The target is the Staphylococcus low molecular weight protein-tyrosine-phosphatase PtpB.

Target sequence: MRIIFVCTGNTCRSPMAESIAKHLLPEHQIESRGLFAVSQQTISKHAQTILEKHHLELPTNAQPFTKDDLTADLILTMTQEHLGLLIQSFGSYPQMDTLSHFVQETGDIKDPYGLALDVYEETYQQLARKINKIVKDKLV

Starting minibinder sequence: SVIEEVRRFMAERFPAQKLPPEEQKRVFRRALRRMKGSRRARRRAYRLIRRHARHDPVAAEVIDEELAQ

Predicted starting complex, target first:
Amino acid sequence: MRIIFVCTGNTCRSPMAESIAKHLLPEHQIESRGLFAVSQQTISKHAQTILEKHHLELPTNAQPFTKDDLTADLILTMTQEHLGLLIQSFGSYPQMDTLSHFVQETGDIKDPYGLALDVYEETYQQLARKINKIVKDKLV
Amino acid sequence: SVIEEVRRFMAERFPAQKLPPEEQKRVFRRALRRMKGSRRARRRAYRLIRRHARHDPVAAEVIDEELAQ
């Protein structure tokens, strides 16, 4: 499957989600995008530090979500606000959801932007737990 | 669309971050004032940018000035 994680800038939350999911789903095509991303912007230093601490490969630089990404099998946003903006700009499609709702949970992914490293670790743990549910409950 | 106007601003902001703060402010003001759409749509874009760039004091100052009008 081709799975795309979406946040605002593609420098904090969705890059961490990409790296986690690539590790847990190595046979799938995992990508991330940002609604407001500047192409080729590097990911947050705190996000890099957290991913390296957990022995994960760093994802590619930031990329904007475009209509070409609508061909993905699954498009998972970090928040309800991101999902609303995505639908407003590109239309509503059945493969679009929030990560949380897709795994039958509530709660948006915490935004660590501009906060301390331990907040990035908390966000990482939230992402890892929810993405692991994709592996256990939704795809296998 | 609001997202396209926000992206256009971010594309100008990223390279402008190399400039001195007063030059950055001039770039940001110009970019905000050139946004297309209704007043309501432009102000929504300003608020989205303000939230996204909340830890950039130069951008925050300029956006707050434009929102105050």

All structures and outcomes here come from computational predictions of the binding interface, not from measurements.

## Round 1

Binder Arg7, in helix 1, hydrogen-bonds to the backbone of target Leu35 and Phe65. What does Arg7 to Trp do to predicted affinity?

Prediction: It lowers it sharply, and no reliable binding pose emerges. A rigid indole probably cannot reproduce arginine's hydrogen bonds. The starting design remains the incumbent.

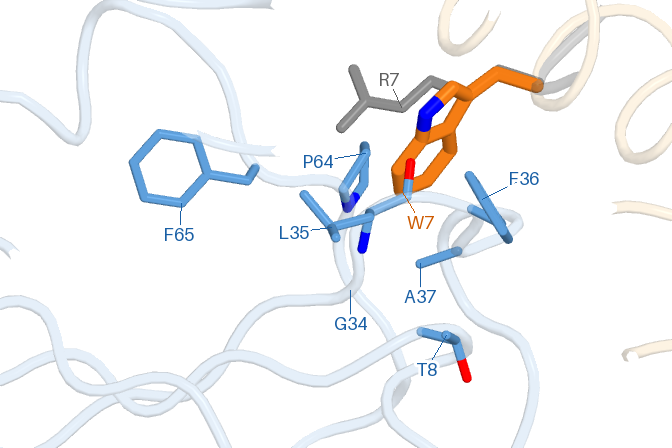
Arg7 to Trp laid onto the earlier pose near target Leu35 and Phe65, with the old side chain gray, the new one orange and target residues blue. Here and below, any dashes link polar atoms that lie close in one sampled model; only those that persist from model to model count as bonds in the text.

## Round 2

Binder Arg13, in helix 1, has no lasting target contact. Does Arg13 to Tyr leave predicted binding intact?

Prediction: Yes, essentially untouched, and the incumbent stays. The tyrosine only grazes target Tyr113. Binder His52 trades target Phe36 for Tyr113, while binder His55 trades target Tyr113 for Leu115, shifts that may cancel out.

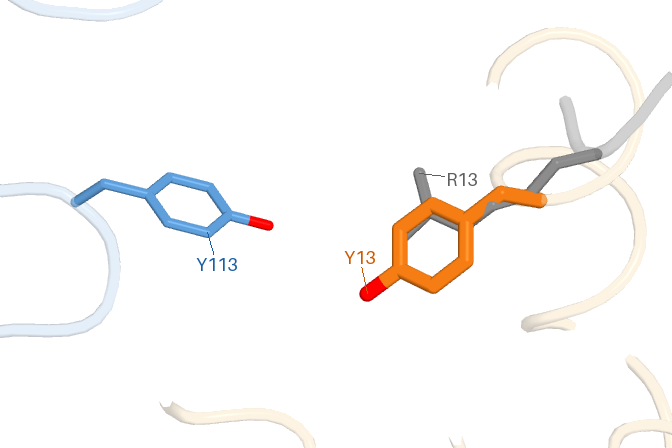
Arg13 to Tyr, with target Tyr113.

## Round 3

Binder Arg7 bonds to the target backbone, while loop residue Lys36 and helix 3 residue Ala45 make no stable contact. How is a variant with Arg7 to Gln, Lys36 to Arg and Ala45 to Tyr expected to bind compared with the incumbent?

Prediction: It binds more tightly, and all three mutations are kept. Gln7 preserves the bonds to target Leu35 and Phe65 and rests against Pro64; the other two stay out of contact. Binder Ser1, Ile3 and Met10 gain target Ser89, Leu86 and Phe36 respectively, while binder Leu48 loses target Leu85. The shorter glutamine may let helix 1 settle closer, though its effect is not isolated.

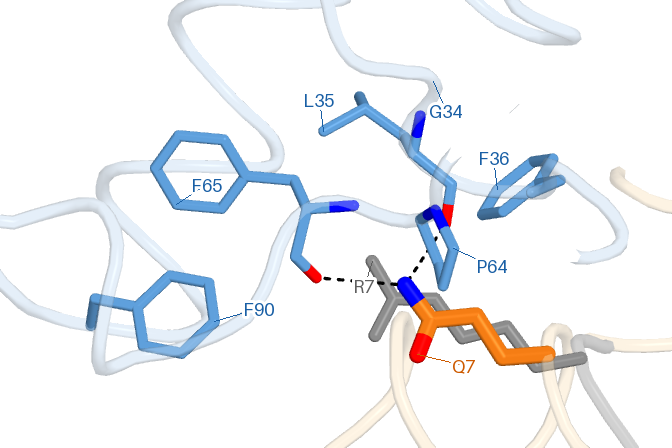
Arg7 to Gln, with target Leu35, Pro64 and Phe65.

## Round 4

Binder Gln7 bonds to target Leu35 and Phe65, and binder Met10 lies against target Phe36. What do Gln7 to Ile and Met10 to Trp do to predicted affinity?

Prediction: They lower it greatly, leaving no dependable pose, and are discarded. Isoleucine's side chain cannot hydrogen-bond, and tryptophan may crowd the interface; either could be responsible.

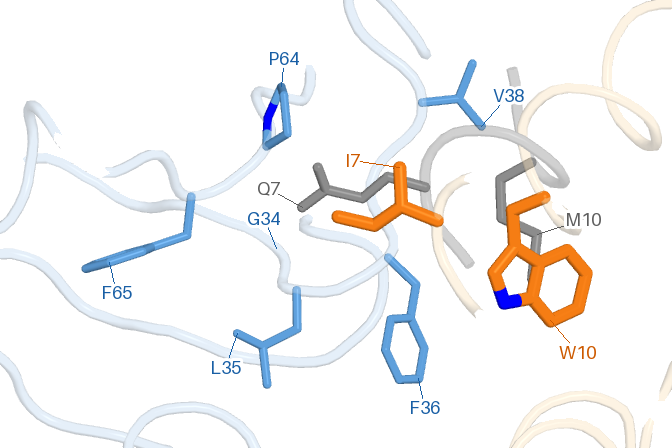
Gln7 to Ile and Met10 to Trp, with target Leu35, Phe36 and Phe65.

## Round 5

Binder Glu65, in helix 4, sits away from the target. Does Glu65 to Leu leave predicted binding intact?

Prediction: Yes, about as it was, so the incumbent stands. Leucine finds no contact either, which probably explains why losing the charge matters little.

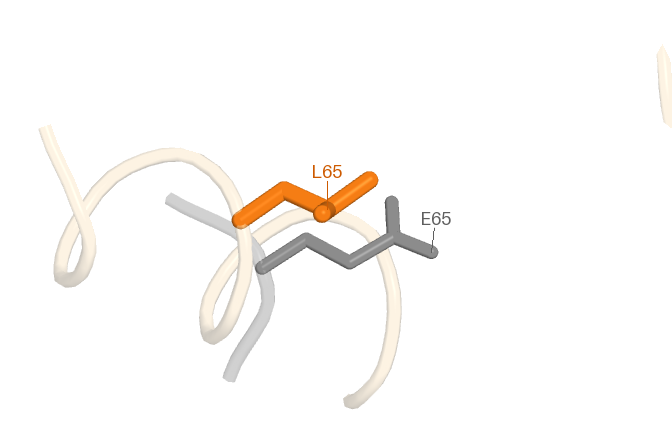
Glu65 to Leu, with no target residue close enough to draw.

## Round 6

Binder Phe14, in helix 1, touches target Val38 and Gln41; binder Ile63, in helix 4, has no regular partner on the target. How does modelled binding with Phe14 to Gly and Ile63 to Val compare with the incumbent's?

Prediction: It is about the same, and neither mutation is kept. Gly14 only brushes target Val38, and binder Val63 makes no contact. The aromatic ring appears dispensable, unless the two changes offset each other.

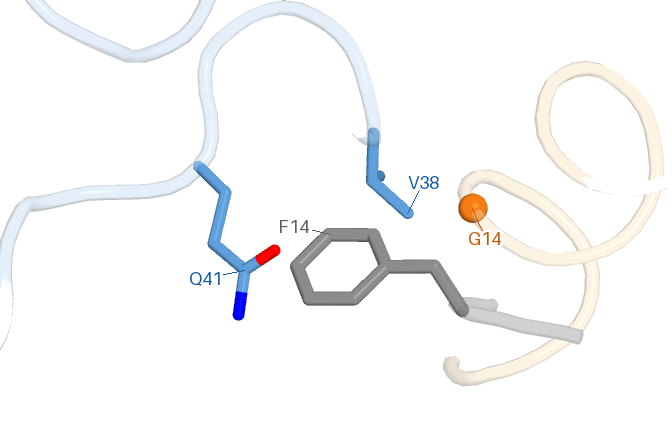
Phe14 to Gly, with target Val38 and Gln41.

## Round 7

At the binder's N terminus, Ser1 touches target Ser89, and binder Ile3 nestles among target Leu35, Leu85, Leu86 and Ser89. Binder Leu48, in helix 3, meets target Phe36. What do Ser1 to Arg, Ile3 to Thr and Leu48 to Pro do to predicted affinity?

Prediction: They reduce it severely and are dropped; the binder cannot be placed with confidence. Threonine brings polarity to a greasy patch and proline may disrupt helix 3, but the three effects cannot be separated.

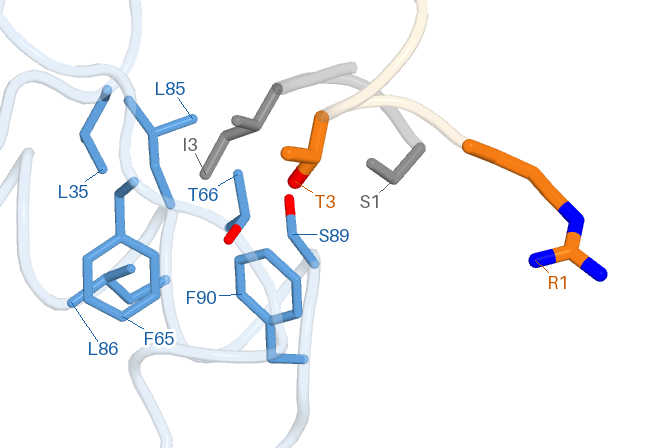
Ile3 to Thr and Ser1 to Arg laid onto the earlier pose, with target Leu35, Leu85, Leu86 and Ser89.

## Round 8

Binder Ala11, in helix 1, just reaches target Val38. Does Ala11 to Trp leave predicted binding intact?

Prediction: No, it impairs binding, and alanine stays. Trp11 does press against target Val38, so the contacts do not explain the loss. Its bulk may be awkward to accommodate.

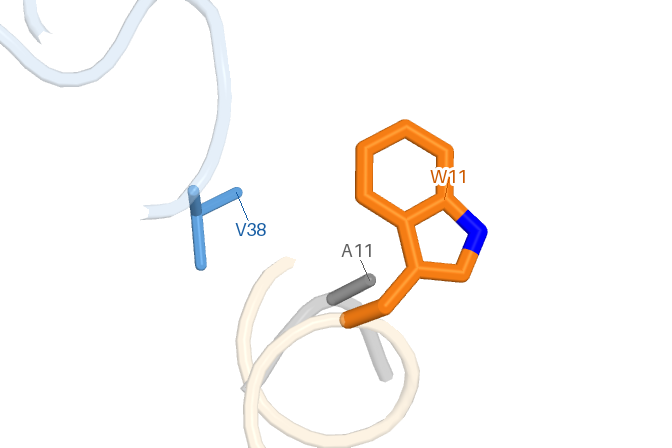
Ala11 to Trp, with target Val38.

## Round 9

In binder helix 1, Val6 touches target Phe36, while the binder's Arg8 and Arg13 lack steady contacts. How is a variant with Val6 to Ile, Arg8 to Lys and Arg13 to Tyr expected to bind relative to the incumbent?

Prediction: It binds more tightly and becomes the incumbent. Lys8 and Tyr13 hold no contact, Ile6 still meets target Phe36, and binder Met10 gains target Val38. Since Tyr13 alone was neutral earlier, fuller packing by isoleucine is a plausible but unproven cause.

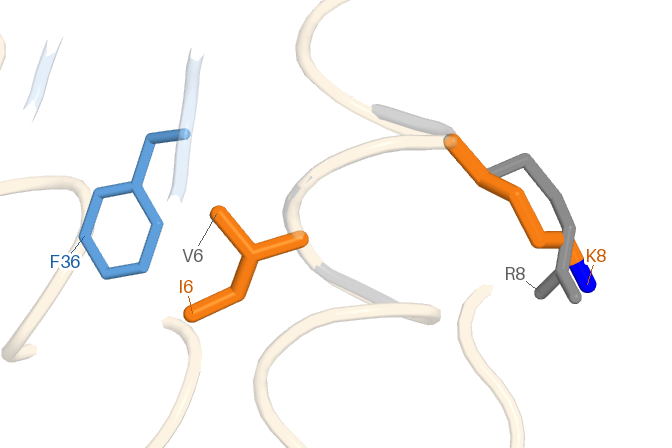
Val6 to Ile and Arg8 to Lys, with target Phe36.

## Round 10

Binder Ile3 sits in the target's leucine patch, binder Leu48 meets target Phe36, and binder Arg51, in helix 3, forms a salt bridge with target Glu81. What do Ile3 to Met, Leu48 to Met and Arg51 to Met do to predicted affinity?

Prediction: They lower it drastically, with no trustworthy pose, and are rejected. Methionine cannot form the salt bridge and may pack less snugly than the branched residues, though no single cause is established.

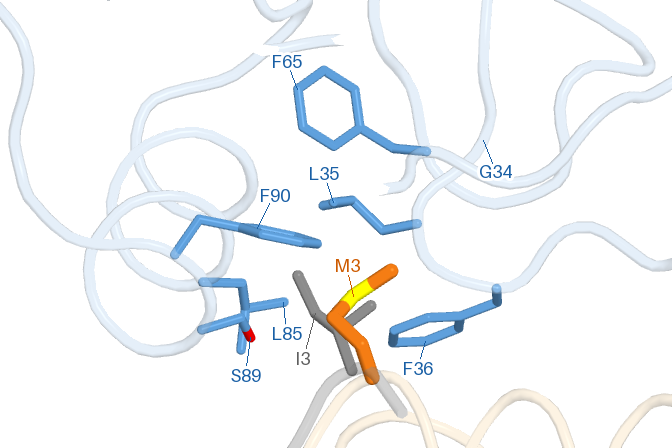
Ile3 to Met, with target Leu35, Leu85, Ser89 and Phe90.

## Round 11

Binder Val2, in helix 1, touches target Leu85; binder Phe14 touches target Val38 and Gln41; and binder loop residue Arg54 pairs with target Asp111. Do Val2 to Lys, Phe14 to Tyr and Arg54 to Ala leave predicted binding intact?

Prediction: No, they badly impair it, and the incumbent holds. No convincing pose remains. Losing a salt bridge and placing a charge beside a leucine are likely costs, and the added hydroxyl could also contribute.

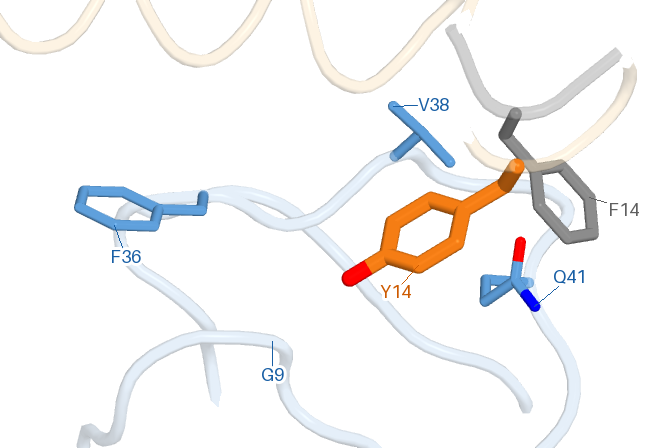
Phe14 to Tyr, with target Val38 and Gln41.

## Round 12

Binder Gln7 bonds to the backbone of target Leu35 and Phe65 and touches Pro64. How is the Gln7 to Ala variant expected to bind compared with the incumbent?

Prediction: It binds far more weakly, without a reliable pose, so glutamine stays. Alanine adds no bulk, which suggests that losing glutamine's interactions is enough to undo the interface.

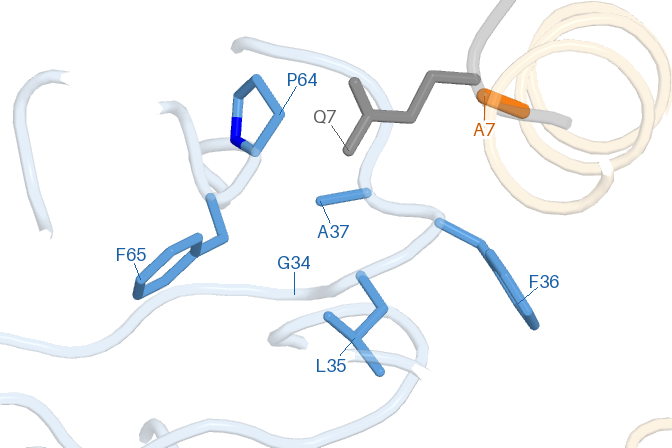
Gln7 to Ala, with target Leu35, Pro64 and Phe65.

## Round 13

Binder Ala41 and Ala53, both in helix 3, make no sustained target contact. What do Ala41 to Glu and Ala53 to Leu do to predicted affinity?

Prediction: They raise it, and both are carried forward. Neither new residue engages the target, so the contacts leave this gain unexplained. An indirect effect on helix 3 is possible.

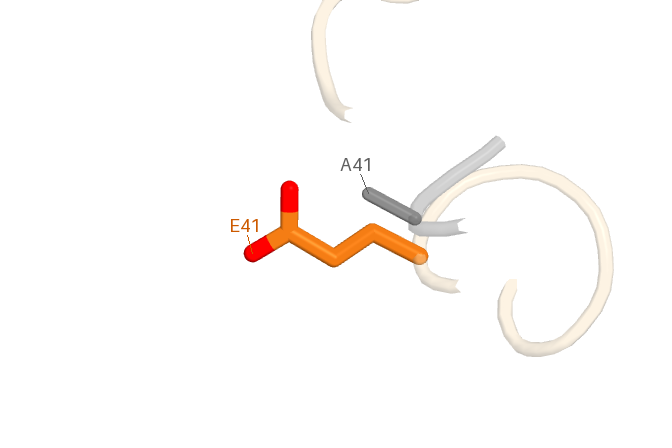
Ala41 to Glu, with no target residue near enough to show.

## Round 14

Binder Val2 now touches target Leu85 and Gln88, binder Phe14 meets target Val38 and Gln41, and binder Ala68, in helix 4, is out of contact. Do Val2 to Ile, Phe14 to His and Ala68 to Gly leave predicted binding intact?

Prediction: Yes, essentially unchanged, and none is adopted. Ile2 keeps target Leu85 but not Gln88, binder His14 keeps the old ring's partners, and binder Gly68 stays clear. Binder Gln7 adds packing against target Leu35. Broadly similar contacts may explain the similar result.

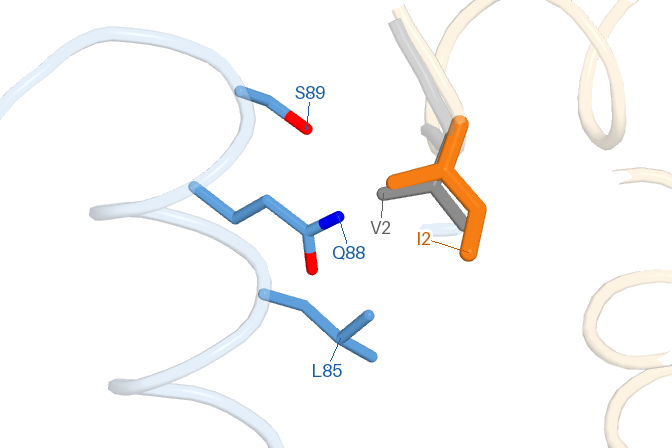
Val2 to Ile, with target Leu85, Gln88 and Ser89.

## Round 15

Binder Phe14 still lies against target Val38 and Gln41. How does modelled binding with Phe14 to Gly alone compare with the incumbent's?

Prediction: It is tighter, and Gly14 joins the incumbent. Glycine scarcely reaches target Val38, and binder Met10 loses that contact, so packing does not account for the gain. The neutral result in round 6 included Ile63 to Val and used an earlier incumbent, suggesting that context matters.

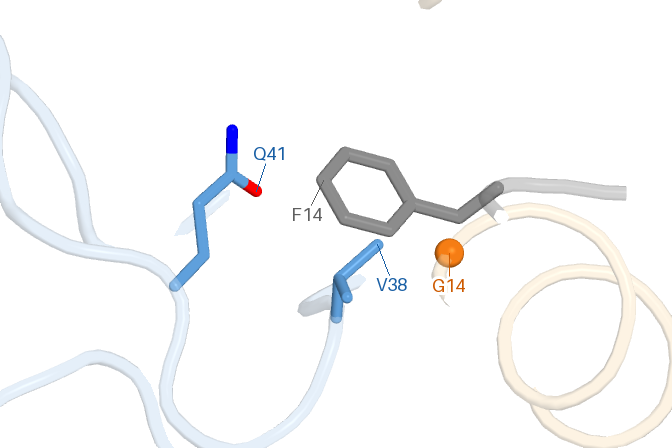
Phe14 to Gly, with target Val38 and Gln41.

## Round 16

Binder Ser1 touches target Ser89, and binder Gln7 bonds to target Leu35 and Phe65. What do Ser1 to Leu and Gln7 to Ser do to predicted affinity?

Prediction: They lower it steeply and are not kept. Leu1 retains target Ser89, but binder Ser7 loses the hydrogen bonds and only skims target Leu35. Serine, although polar, is probably too short, making it the likelier cause.

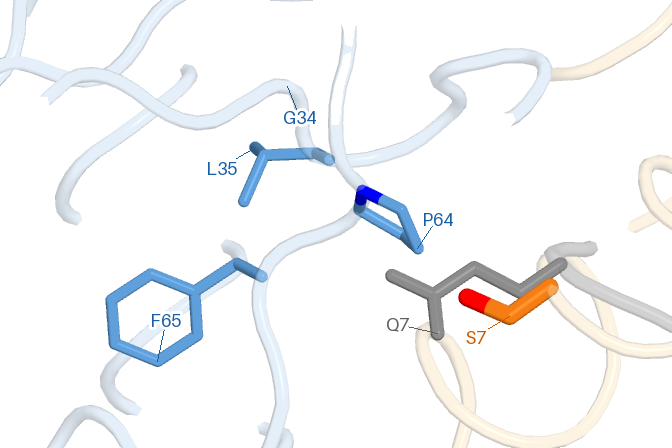
Gln7 to Ser, with target Leu35, Pro64 and Phe65.

## Round 17

Binder Gln7 bridges two target loops through the backbone of Leu35 and Phe65. Does Gln7 to Trp leave predicted binding intact?

Prediction: No, it greatly weakens binding, and the incumbent remains. Trp7 leans on target Pro64 but makes neither hydrogen bond. Packing apparently cannot replace those polar interactions.

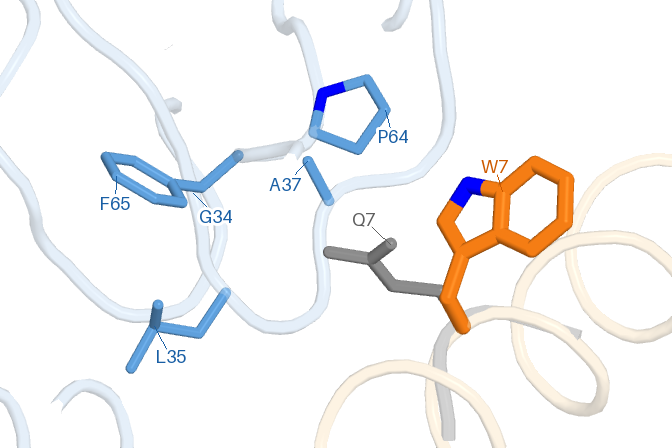
Gln7 to Trp, with target Leu35, Pro64 and Phe65.

## Round 18

Binder Arg44, in helix 3, hydrogen-bonds to target Gln88, and binder Arg54 forms a salt bridge with target Asp111. How is a variant with Arg44 to Leu and Arg54 to Lys expected to bind compared with the incumbent?

Prediction: It binds much more weakly and is set aside. Lys54 keeps the salt bridge, but Leu44 hardly reaches target Gln88. Binder Val2 loses target Leu85, while binder Met10 regains target Val38. The missing hydrogen bond is a likely cost, though lysine may also be an imperfect substitute.

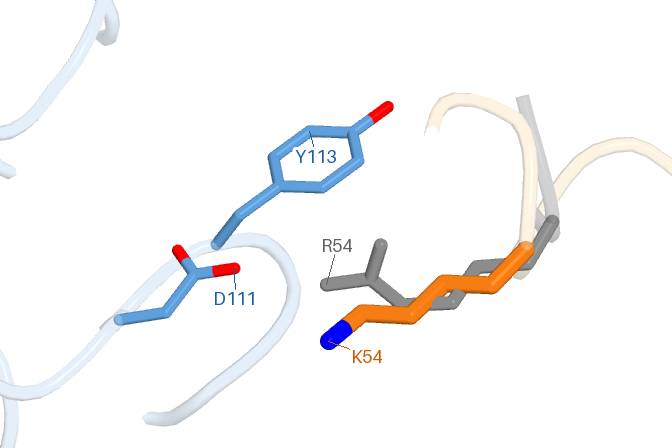
Arg54 to Lys, with target Asp111 and Tyr113.

## The final design

The best design is the incumbent from round 15. It carries Val6 to Ile, Arg7 to Gln, Arg8 to Lys, Arg13 to Tyr, Phe14 to Gly, Lys36 to Arg, Ala41 to Glu, Ala45 to Tyr and Ala53 to Leu. It is predicted to bind far better than the start, with a confidently modelled interface.

Final sequence: SVIEEIQKFMAEYGPAQKLPPEEQKRVFRRALRRMRGSRRERRRYYRLIRRHLRHDPVAAEVIDEELAQ

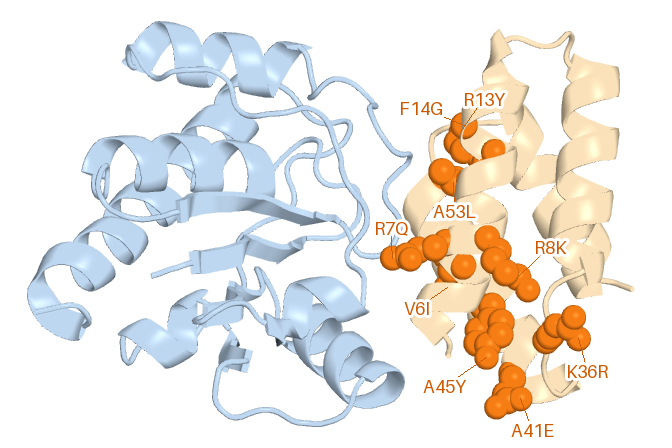
The whole final complex, with the target pale blue, the binder pale orange and side chains that differ from the start as orange spheres.

## What this target wants

The predictions most clearly favor a long hydrogen-bonding side chain at binder position 7, reaching the backbone of target Leu35 and Phe65. Glutamine and arginine both do this. Alanine and tryptophan fare badly on their own, as do isoleucine and serine alongside other mutations.

They also favor hydrophobic packing nearby: binder Val2 and Ile3 on the patch around target Leu85, and binder Ile6, Met10 and Leu48, joined by His52, around target Phe36. In the final model, binder Tyr13 covers target Val38 and binder His55 meets target Tyr113. Position 14 needs no ring, and position 11 does better with alanine than tryptophan.

Finally, the predictions favor keeping binder Arg44, Arg51 and Arg54 opposite target Gln88, Glu81 and Asp111 respectively. They argue against removing these charges, making positions 2 and 3 polar, or putting proline in helix 3, although each of these warnings rests on combined mutations.